Interviewer: The target is a bacterial iron-only hydrogenase system regulator: MEQDEMDSRVAVASIIVEEPDSVAELNDILHEYRDHIIGRMGLPYRERDIFIISVAMDGPQSVISAMTGKIGQLAGVSAKTAYSNV

The starting nanobody, numbered sequentially along its chain, is: ELQLVESGGGLVQAGGSLTVSCAASGRLDYIWFLGWSRQAPGKERELVAGIFAKGRTLYADTVKGRFTISRDNAKNTLYLQMNSLKPEDTAMYYCAAIMANPNYNIEFYWGQGTQVTVSG

Modelled complex:
Amino acid sequence: MEQDEMDSRVAVASIIVEEPDSVAELNDILHEYRDHIIGRMGLPYRERDIFIISVAMDGPQSVISAMTGKIGQLAGVSAKTAYSNV
Amino acid sequence: ELQLVESGGGLVQAGGSLTVSCAASGRLDYIWFLGWSRQAPGKERELVAGIFAKGRTLYADTVKGRFTISRDNAKNTLYLQMNSLKPEDTAMYYCAAIMANPNYNIEFYWGQGTQVTVSG
């Protein structure tokens, strides 16, 4: 309990969606982790047929890594995470 | 505020053809992908065909060569031409949009659907 709270990180997950078939499962994953999402933005970029998503998170690094790992396994979806120093 | 209204469903003999239409209105400027999904009884919805804003199309393998998606941008209307229909194409057909909602989350939006029934 105290270890998890002290290990909590703030992060931004950057997600690129190229495959429409993966969107339903992507949303299910984001919903599963909703208690650790402090904000998000989605932008359809029509010029290149991609959907750009930015997800701000606060939680244990293991939780953040689990979410981004699940997302990165989806067909046509990529994810990278930037962690804050605080 | 996005509205999707399907029409054109009906009963058709196996091997026949049918066109379904989807009129889109309201908040259109955030649509990333517009297409058709279908749901047969006891099965999950599946994305059948769709079109991106710049015109690239996508088809499920089960309909390639038989179905053709097109749009009329002046009427904001999406069409699905279904040829060589089979009984397994029987389903409720939903116009679907993938877009940013007002809170900038990626979401699916669905119309009420139009029934397509293919009798053998």

Designer: All structures and effects here come from prediction rather than measurement, so real binding may differ.

Interviewer: What does Trp32→Phe do in the binder's CDR1?

Designer: Trp32 lies against the target's Val17, Glu18, Pro20, Pro44, Asp49, Ile50 and Phe51, and hydrogen bonds to the Ile50 backbone. With phenylalanine, predicted binding is far weaker, so the starting design remains the incumbent. No reliable bound arrangement emerges, probably because the smaller ring covers less surface and lacks the indole NH donor.

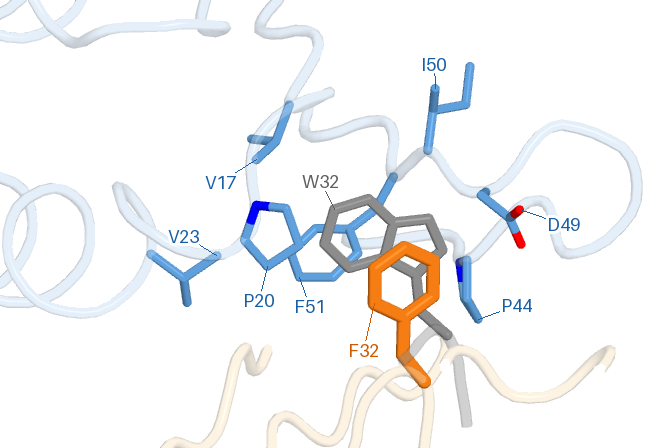
Trp32→Phe, with the old side chain gray, the new one orange and target residues, including Pro20, Pro44 and Ile50, blue. Throughout, dashed lines are the polar contacts of just the one model drawn; the discussion ignores those that don't recur across predictions.

Interviewer: What about Ile98→Phe in CDR3?

Designer: Ile98 rests on Pro20 and Val23 in a target helix. This design is predicted to bind much worse than the incumbent, and its position on the target is uncertain. A rigid ring may fit that helical surface less well than a compact, branched side chain.

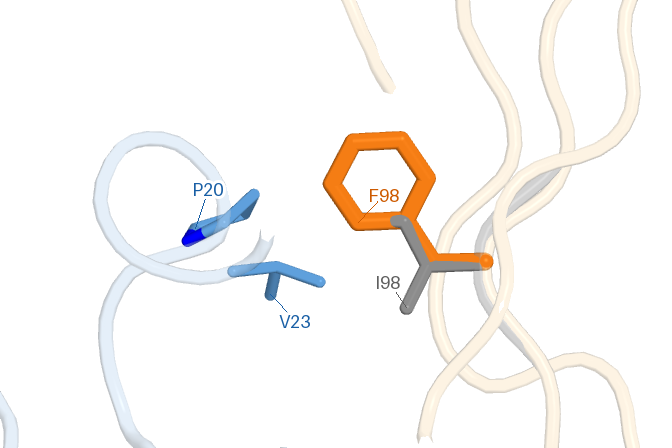
Ile98→Phe beside the target's Pro20 and Val23.

Interviewer: And Asn105→Glu, in the same loop?

Designer: Asn105 touches the target's Arg40 and hydrogen bonds to it. The substitution is expected to enhance affinity greatly, and this design becomes the incumbent. Glu105 stays against Arg40 without that hydrogen bond, while the binder's Tyr30 and Tyr104 both gain contact with target Leu43. A negative charge on a side chain of this length plausibly complements the arginine while letting the nearby loops settle.

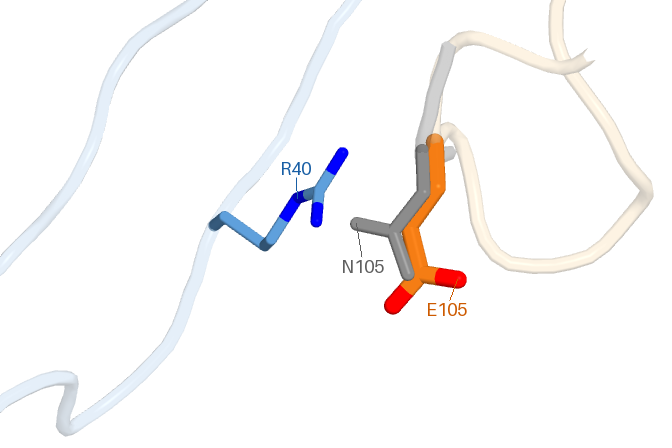
Asn105→Glu with the target's Arg40.

Interviewer: With Glu105 in place, how does Trp32→His fare?

Designer: Trp32 covers the same broad patch, now hydrogen bonding to the backbones of target Asp49 and Ile50. The predicted effect is strongly negative, and no dependable complex appears. Histidine can donate a hydrogen bond, but its small, polar ring probably cannot fill the space and reach those backbone groups together.

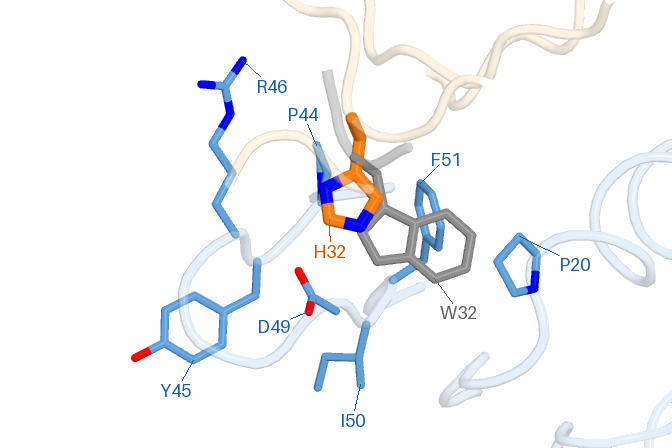
Trp32→His among target residues including Pro20, Pro44, Asp49 and Ile50.

Interviewer: What happens with Met99→Lys in CDR3?

Designer: Met99 only grazes the target's Phe51. Lysine is predicted to be advantageous and is carried forward. It too has little contact with Phe51. Elsewhere, binder Tyr30 gains contact with target Pro44, and binder Ile31 loses its backbone hydrogen bond to target Arg46. The local contacts do not explain the gain, which may be indirect.

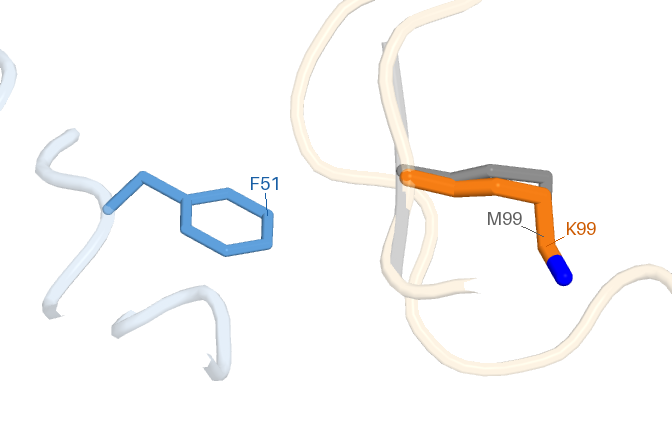
Met99→Lys near the target's Phe51.

Interviewer: How about Ile106→Thr, also in CDR3?

Designer: Ile106 sits against the target's Val23, Phe51 and Ile53, and its backbone hydrogen bonds to target Asn27. Threonine is expected to reduce affinity sharply, so isoleucine stays. The binder can no longer be placed with confidence. Those greasy target side chains probably match poorly with a shorter residue carrying a hydroxyl.

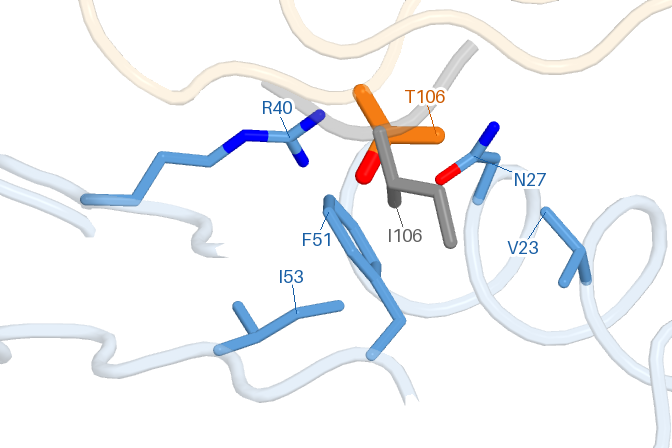
Ile106→Thr with the target's Val23, Asn27, Phe51 and Ile53.

Interviewer: Turning to CDR2, what does Phe52→Arg do?

Designer: Phe52 leans on the target's Pro20 and Asp49. Predicted binding is much weaker, and the incumbent stands. Yet arginine keeps both contacts, adding a salt bridge to Asp49 and a hydrogen bond to the target's Glu18 backbone. Binder Leu47 gains contact with Pro20, and binder Trp32 shifts a hydrogen bond from the backbone of Asp49 to its side chain. These contacts do not readily explain the loss; perhaps the new polar bonds cannot repay removing a ring and partly burying a charge.

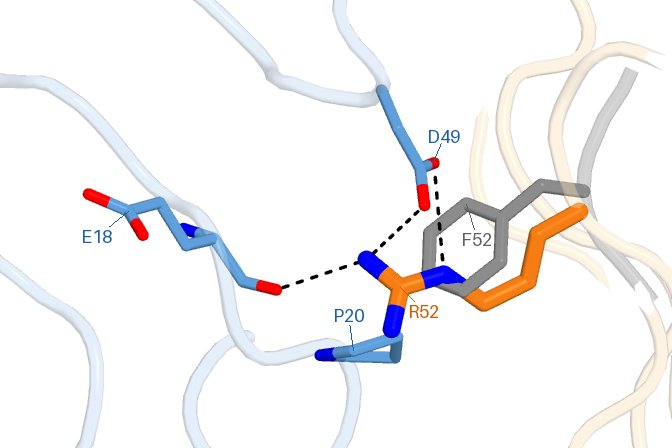
Phe52→Arg beside the target's Glu18, Pro20 and Asp49.

Interviewer: And Tyr104→Gly in CDR3?

Designer: Tyr104 lies along a target strand, touching Met41 and Leu43 and pairing backbone to backbone with Gly42. Glycine is predicted to be very damaging and is not kept. The backbone pairing survives, but both side-chain contacts vanish, as does binder Trp32's bond to the target's Asp49 backbone. Strand pairing alone seems insufficient, and glycine may also loosen the loop.

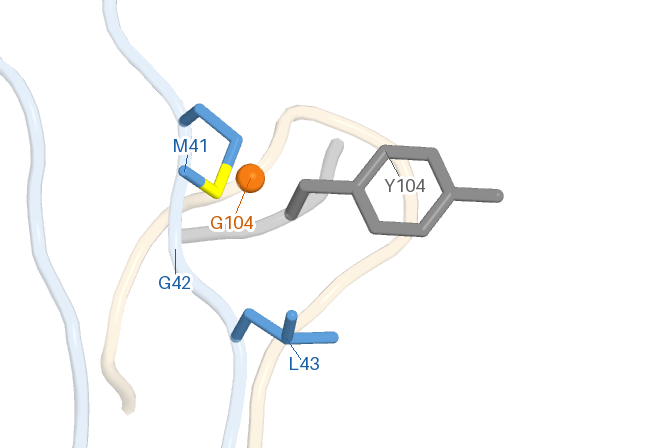
Tyr104→Gly alongside the target's Met41, Gly42 and Leu43.

Interviewer: What does Lys99→Gly give?

Designer: Binder Lys99 has just a glancing contact with target Phe51. The design is predicted to bind worse, so lysine remains. Glycine is similarly marginal to Phe51, while binder Ala100 now meets that ring. The backbones of binder Leu28 and Asp29 gain hydrogen bonds to target Arg46, and binder Tyr30 leaves target Pro44. Position 99 may influence loop shape more than it grips the target.

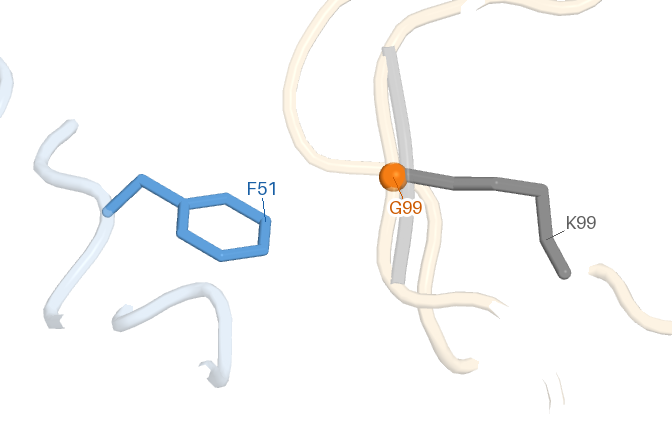
Lys99→Gly near the target's Phe51.

Interviewer: How does Glu105→Asp compare with the incumbent?

Designer: Binder Glu105 rests against target Arg40. Aspartate is expected to reduce affinity greatly, and glutamate is retained. Asp105 still touches Arg40 and even forms a salt bridge with it, so the contacts leave the result unexplained. Since the charge is unchanged, glutamate's extra methylene may let the loop approach the arginine with less strain.

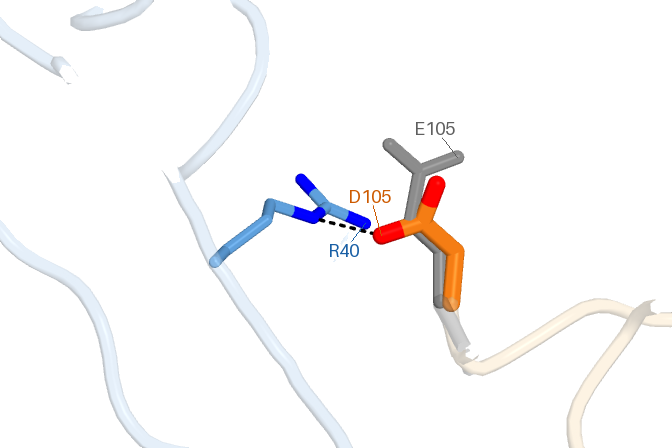
Glu105→Asp with the target's Arg40.

Interviewer: What about Trp32→Lys in CDR1?

Designer: The tryptophan spans the target patch around Pro20, Pro44 and Phe51, bonding to the Asp49 and Ile50 backbones. The predicted effect is large and negative, leaving the incumbent in place. No trustworthy binding geometry results. Lysine is long, but a flexible, charged chain is probably a poor replacement for a broad, flat ring.

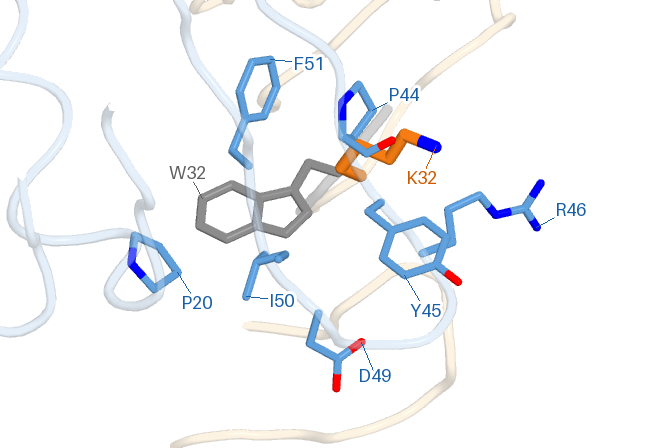
Trp32→Lys laid onto the earlier design's pose, with target residues including Pro20, Pro44 and Phe51.

Interviewer: And Phe108→Ile in CDR3?

Designer: Phe108 contacts Val23 and Ala24 on the target helix. Predicted binding is stronger with isoleucine, which joins Lys99 and Glu105 in the incumbent. It touches the same target residues, so no new partner accounts for the gain. A smaller, branched group may simply fit their short side chains more comfortably.

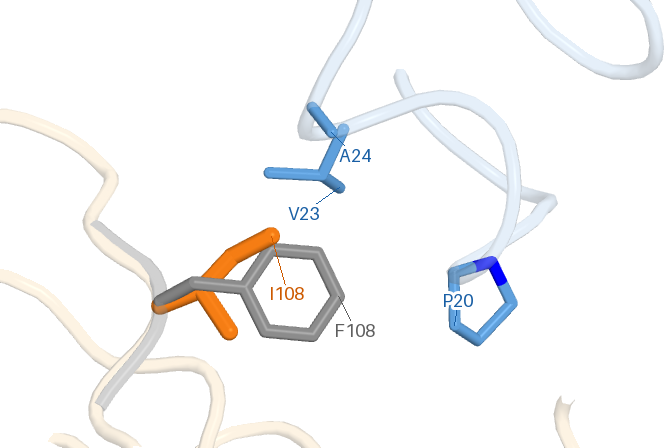
Phe108→Ile beside the target's Pro20, Val23 and Ala24.

Interviewer: What does Tyr30→Asn do in CDR1?

Designer: Tyr30 touches the target's Leu43 and Pro44. Asparagine is predicted to be tolerated, with essentially no change, and the incumbent keeps tyrosine. Asn30 holds on to Pro44 but loses Leu43, suggesting that this particular contact with Leu43 contributes little.

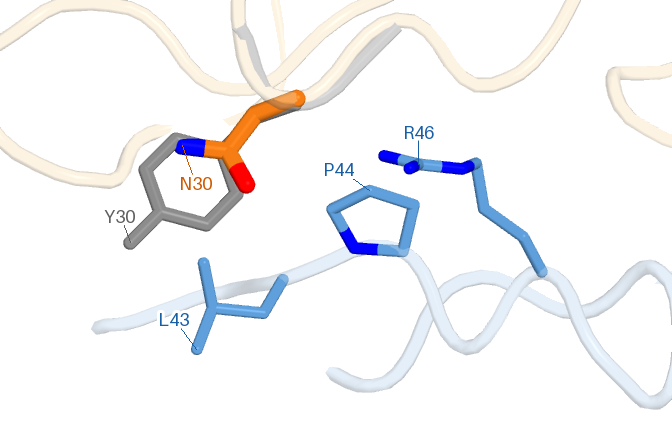
Tyr30→Asn with the target's Leu43, Pro44 and Arg46.

Interviewer: How does Ile98→Phe behave in the present incumbent?

Designer: Binder Ile98 still sits on target Pro20 and Val23. The design is predicted to bind worse and is set aside, though the drop is smaller than in the starting background. This time the ring has a defined place against both residues. Binder Leu58 gains contact with Pro20 and binder Ala100 with target Phe51, but binder Ile106 loses target Ile53. The extra bulk may disturb neighboring packing.

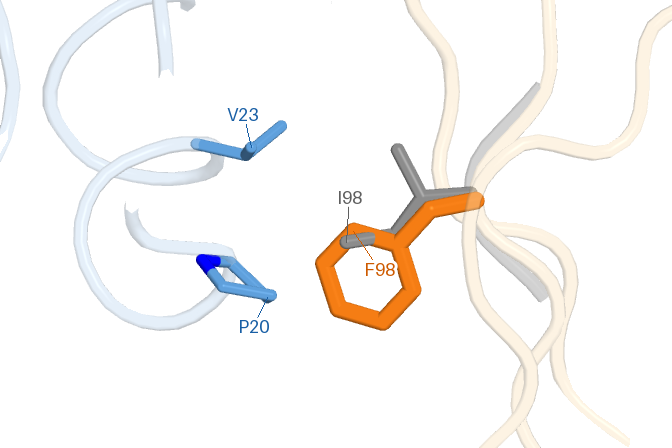
Ile98→Phe with Pro20 and Val23 of the target.

Interviewer: What happens with Ile106→Arg in CDR3?

Designer: Ile106 nestles among the target's Val23, Phe51 and Ile53, with its backbone hydrogen bonded to target Asn27. Arginine is predicted to be highly damaging, so the incumbent is unchanged. How this design would sit on the target is unclear. With threonine also faring badly, the site appears to need a nonpolar side chain, and a long, charged one is probably costly to bury there.

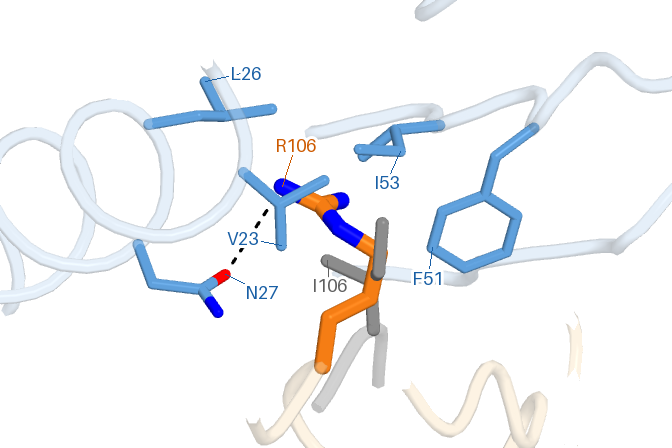
Ile106→Arg with the target's Val23, Leu26, Asn27, Phe51 and Ile53.

Interviewer: What about Phe52→Tyr in CDR2?

Designer: Phe52 lies against target Pro20 and Asp49. The predicted effect is about neutral, so phenylalanine stays. Tyrosine preserves those contacts and hydrogen bonds to the target's Glu18 backbone, while binder Leu58 gains contact with Pro20. Arginine at this position makes that hydrogen bond too, so the aromatic ring looks like the feature that matters.

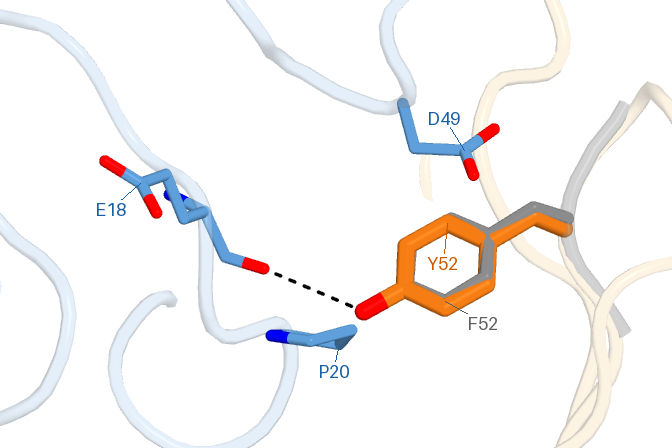
Phe52→Tyr beside the target's Glu18, Pro20 and Asp49.

Interviewer: And Trp32→Met?

Designer: Binder Trp32 links the target's Val17, Glu18 and Pro20 with Pro44 and the stretch from Asp49 to Phe51. The design is predicted to bind far worse and is not adopted. Methionine keeps Pro44 and that stretch and adds target Tyr45 and Arg46, but loses Val17, Glu18, Pro20 and the backbone hydrogen bonds. Although the binder's Leu58, Ile98 and Ala100 gain contacts, its Tyr30 leaves target Leu43 and its Ile106 leaves target Val23. Hydrophobicity apparently cannot replace the indole's shape and donor.

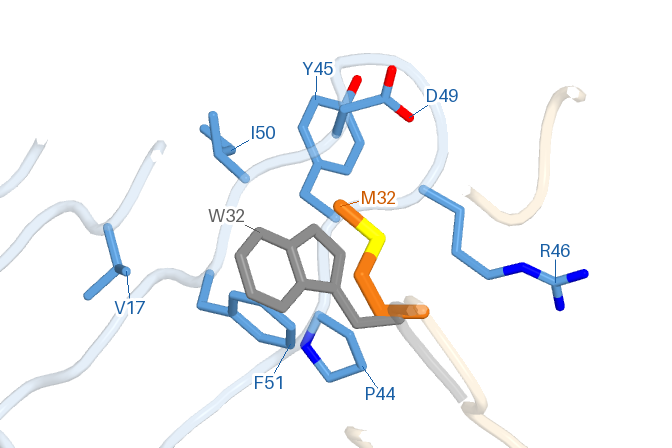
Trp32→Met among target residues including Pro44, Tyr45, Arg46 and Phe51.

Interviewer: Which design comes out best overall?

Designer: The one carrying Met99→Lys/Asn105→Glu/Phe108→Ile. It is predicted to bind far better than the start, and its interface is modelled with confidence. Its sequence is: ELQLVESGGGLVQAGGSLTVSCAASGRLDYIWFLGWSRQAPGKERELVAGIFAKGRTLYADTVKGRFTISRDNAKNTLYLQMNSLKPEDTAMYYCAAIKANPNYEIEIYWGQGTQVTVSG

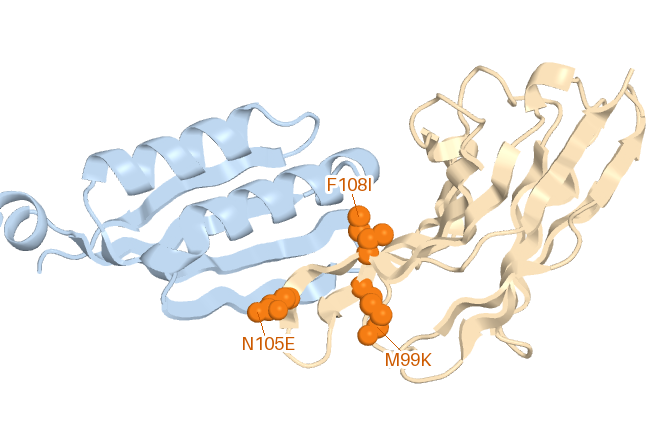
The whole final complex, with the target pale blue, the binder pale orange and side chains that differ from the start as orange spheres.

Interviewer: What does this target want from a binder?

Designer: The predictions favor tryptophan at binder position 32, bridging the target's Pro20, Pro44 and Phe51 and bonding to the Asp49 and Ile50 backbones. They favor isoleucines at 98, 106 and 108 around target Val23, and an aromatic ring at 52 against target Pro20 and Asp49. Binder Tyr104 supplies both packing and backbone pairing along the target strand, next to binder Glu105, which forms a salt bridge with target Arg40 in the final model.

Lysine is preferred at binder position 99, for unclear reasons, while position 30 accepts tyrosine or asparagine. The binder's Lys54 and Arg56 form salt bridges with target Glu47 and Asp49, respectively, though no substitution tests their worth.

The predictions argue against smaller replacements for Trp32, polar or charged residues at 106, phenylalanine at 98, arginine at 52, aspartate at 105 and glycine at 99 or 104. On this surface, they favor side chains of matching size and shape over an added hydrogen bond or salt bridge alone.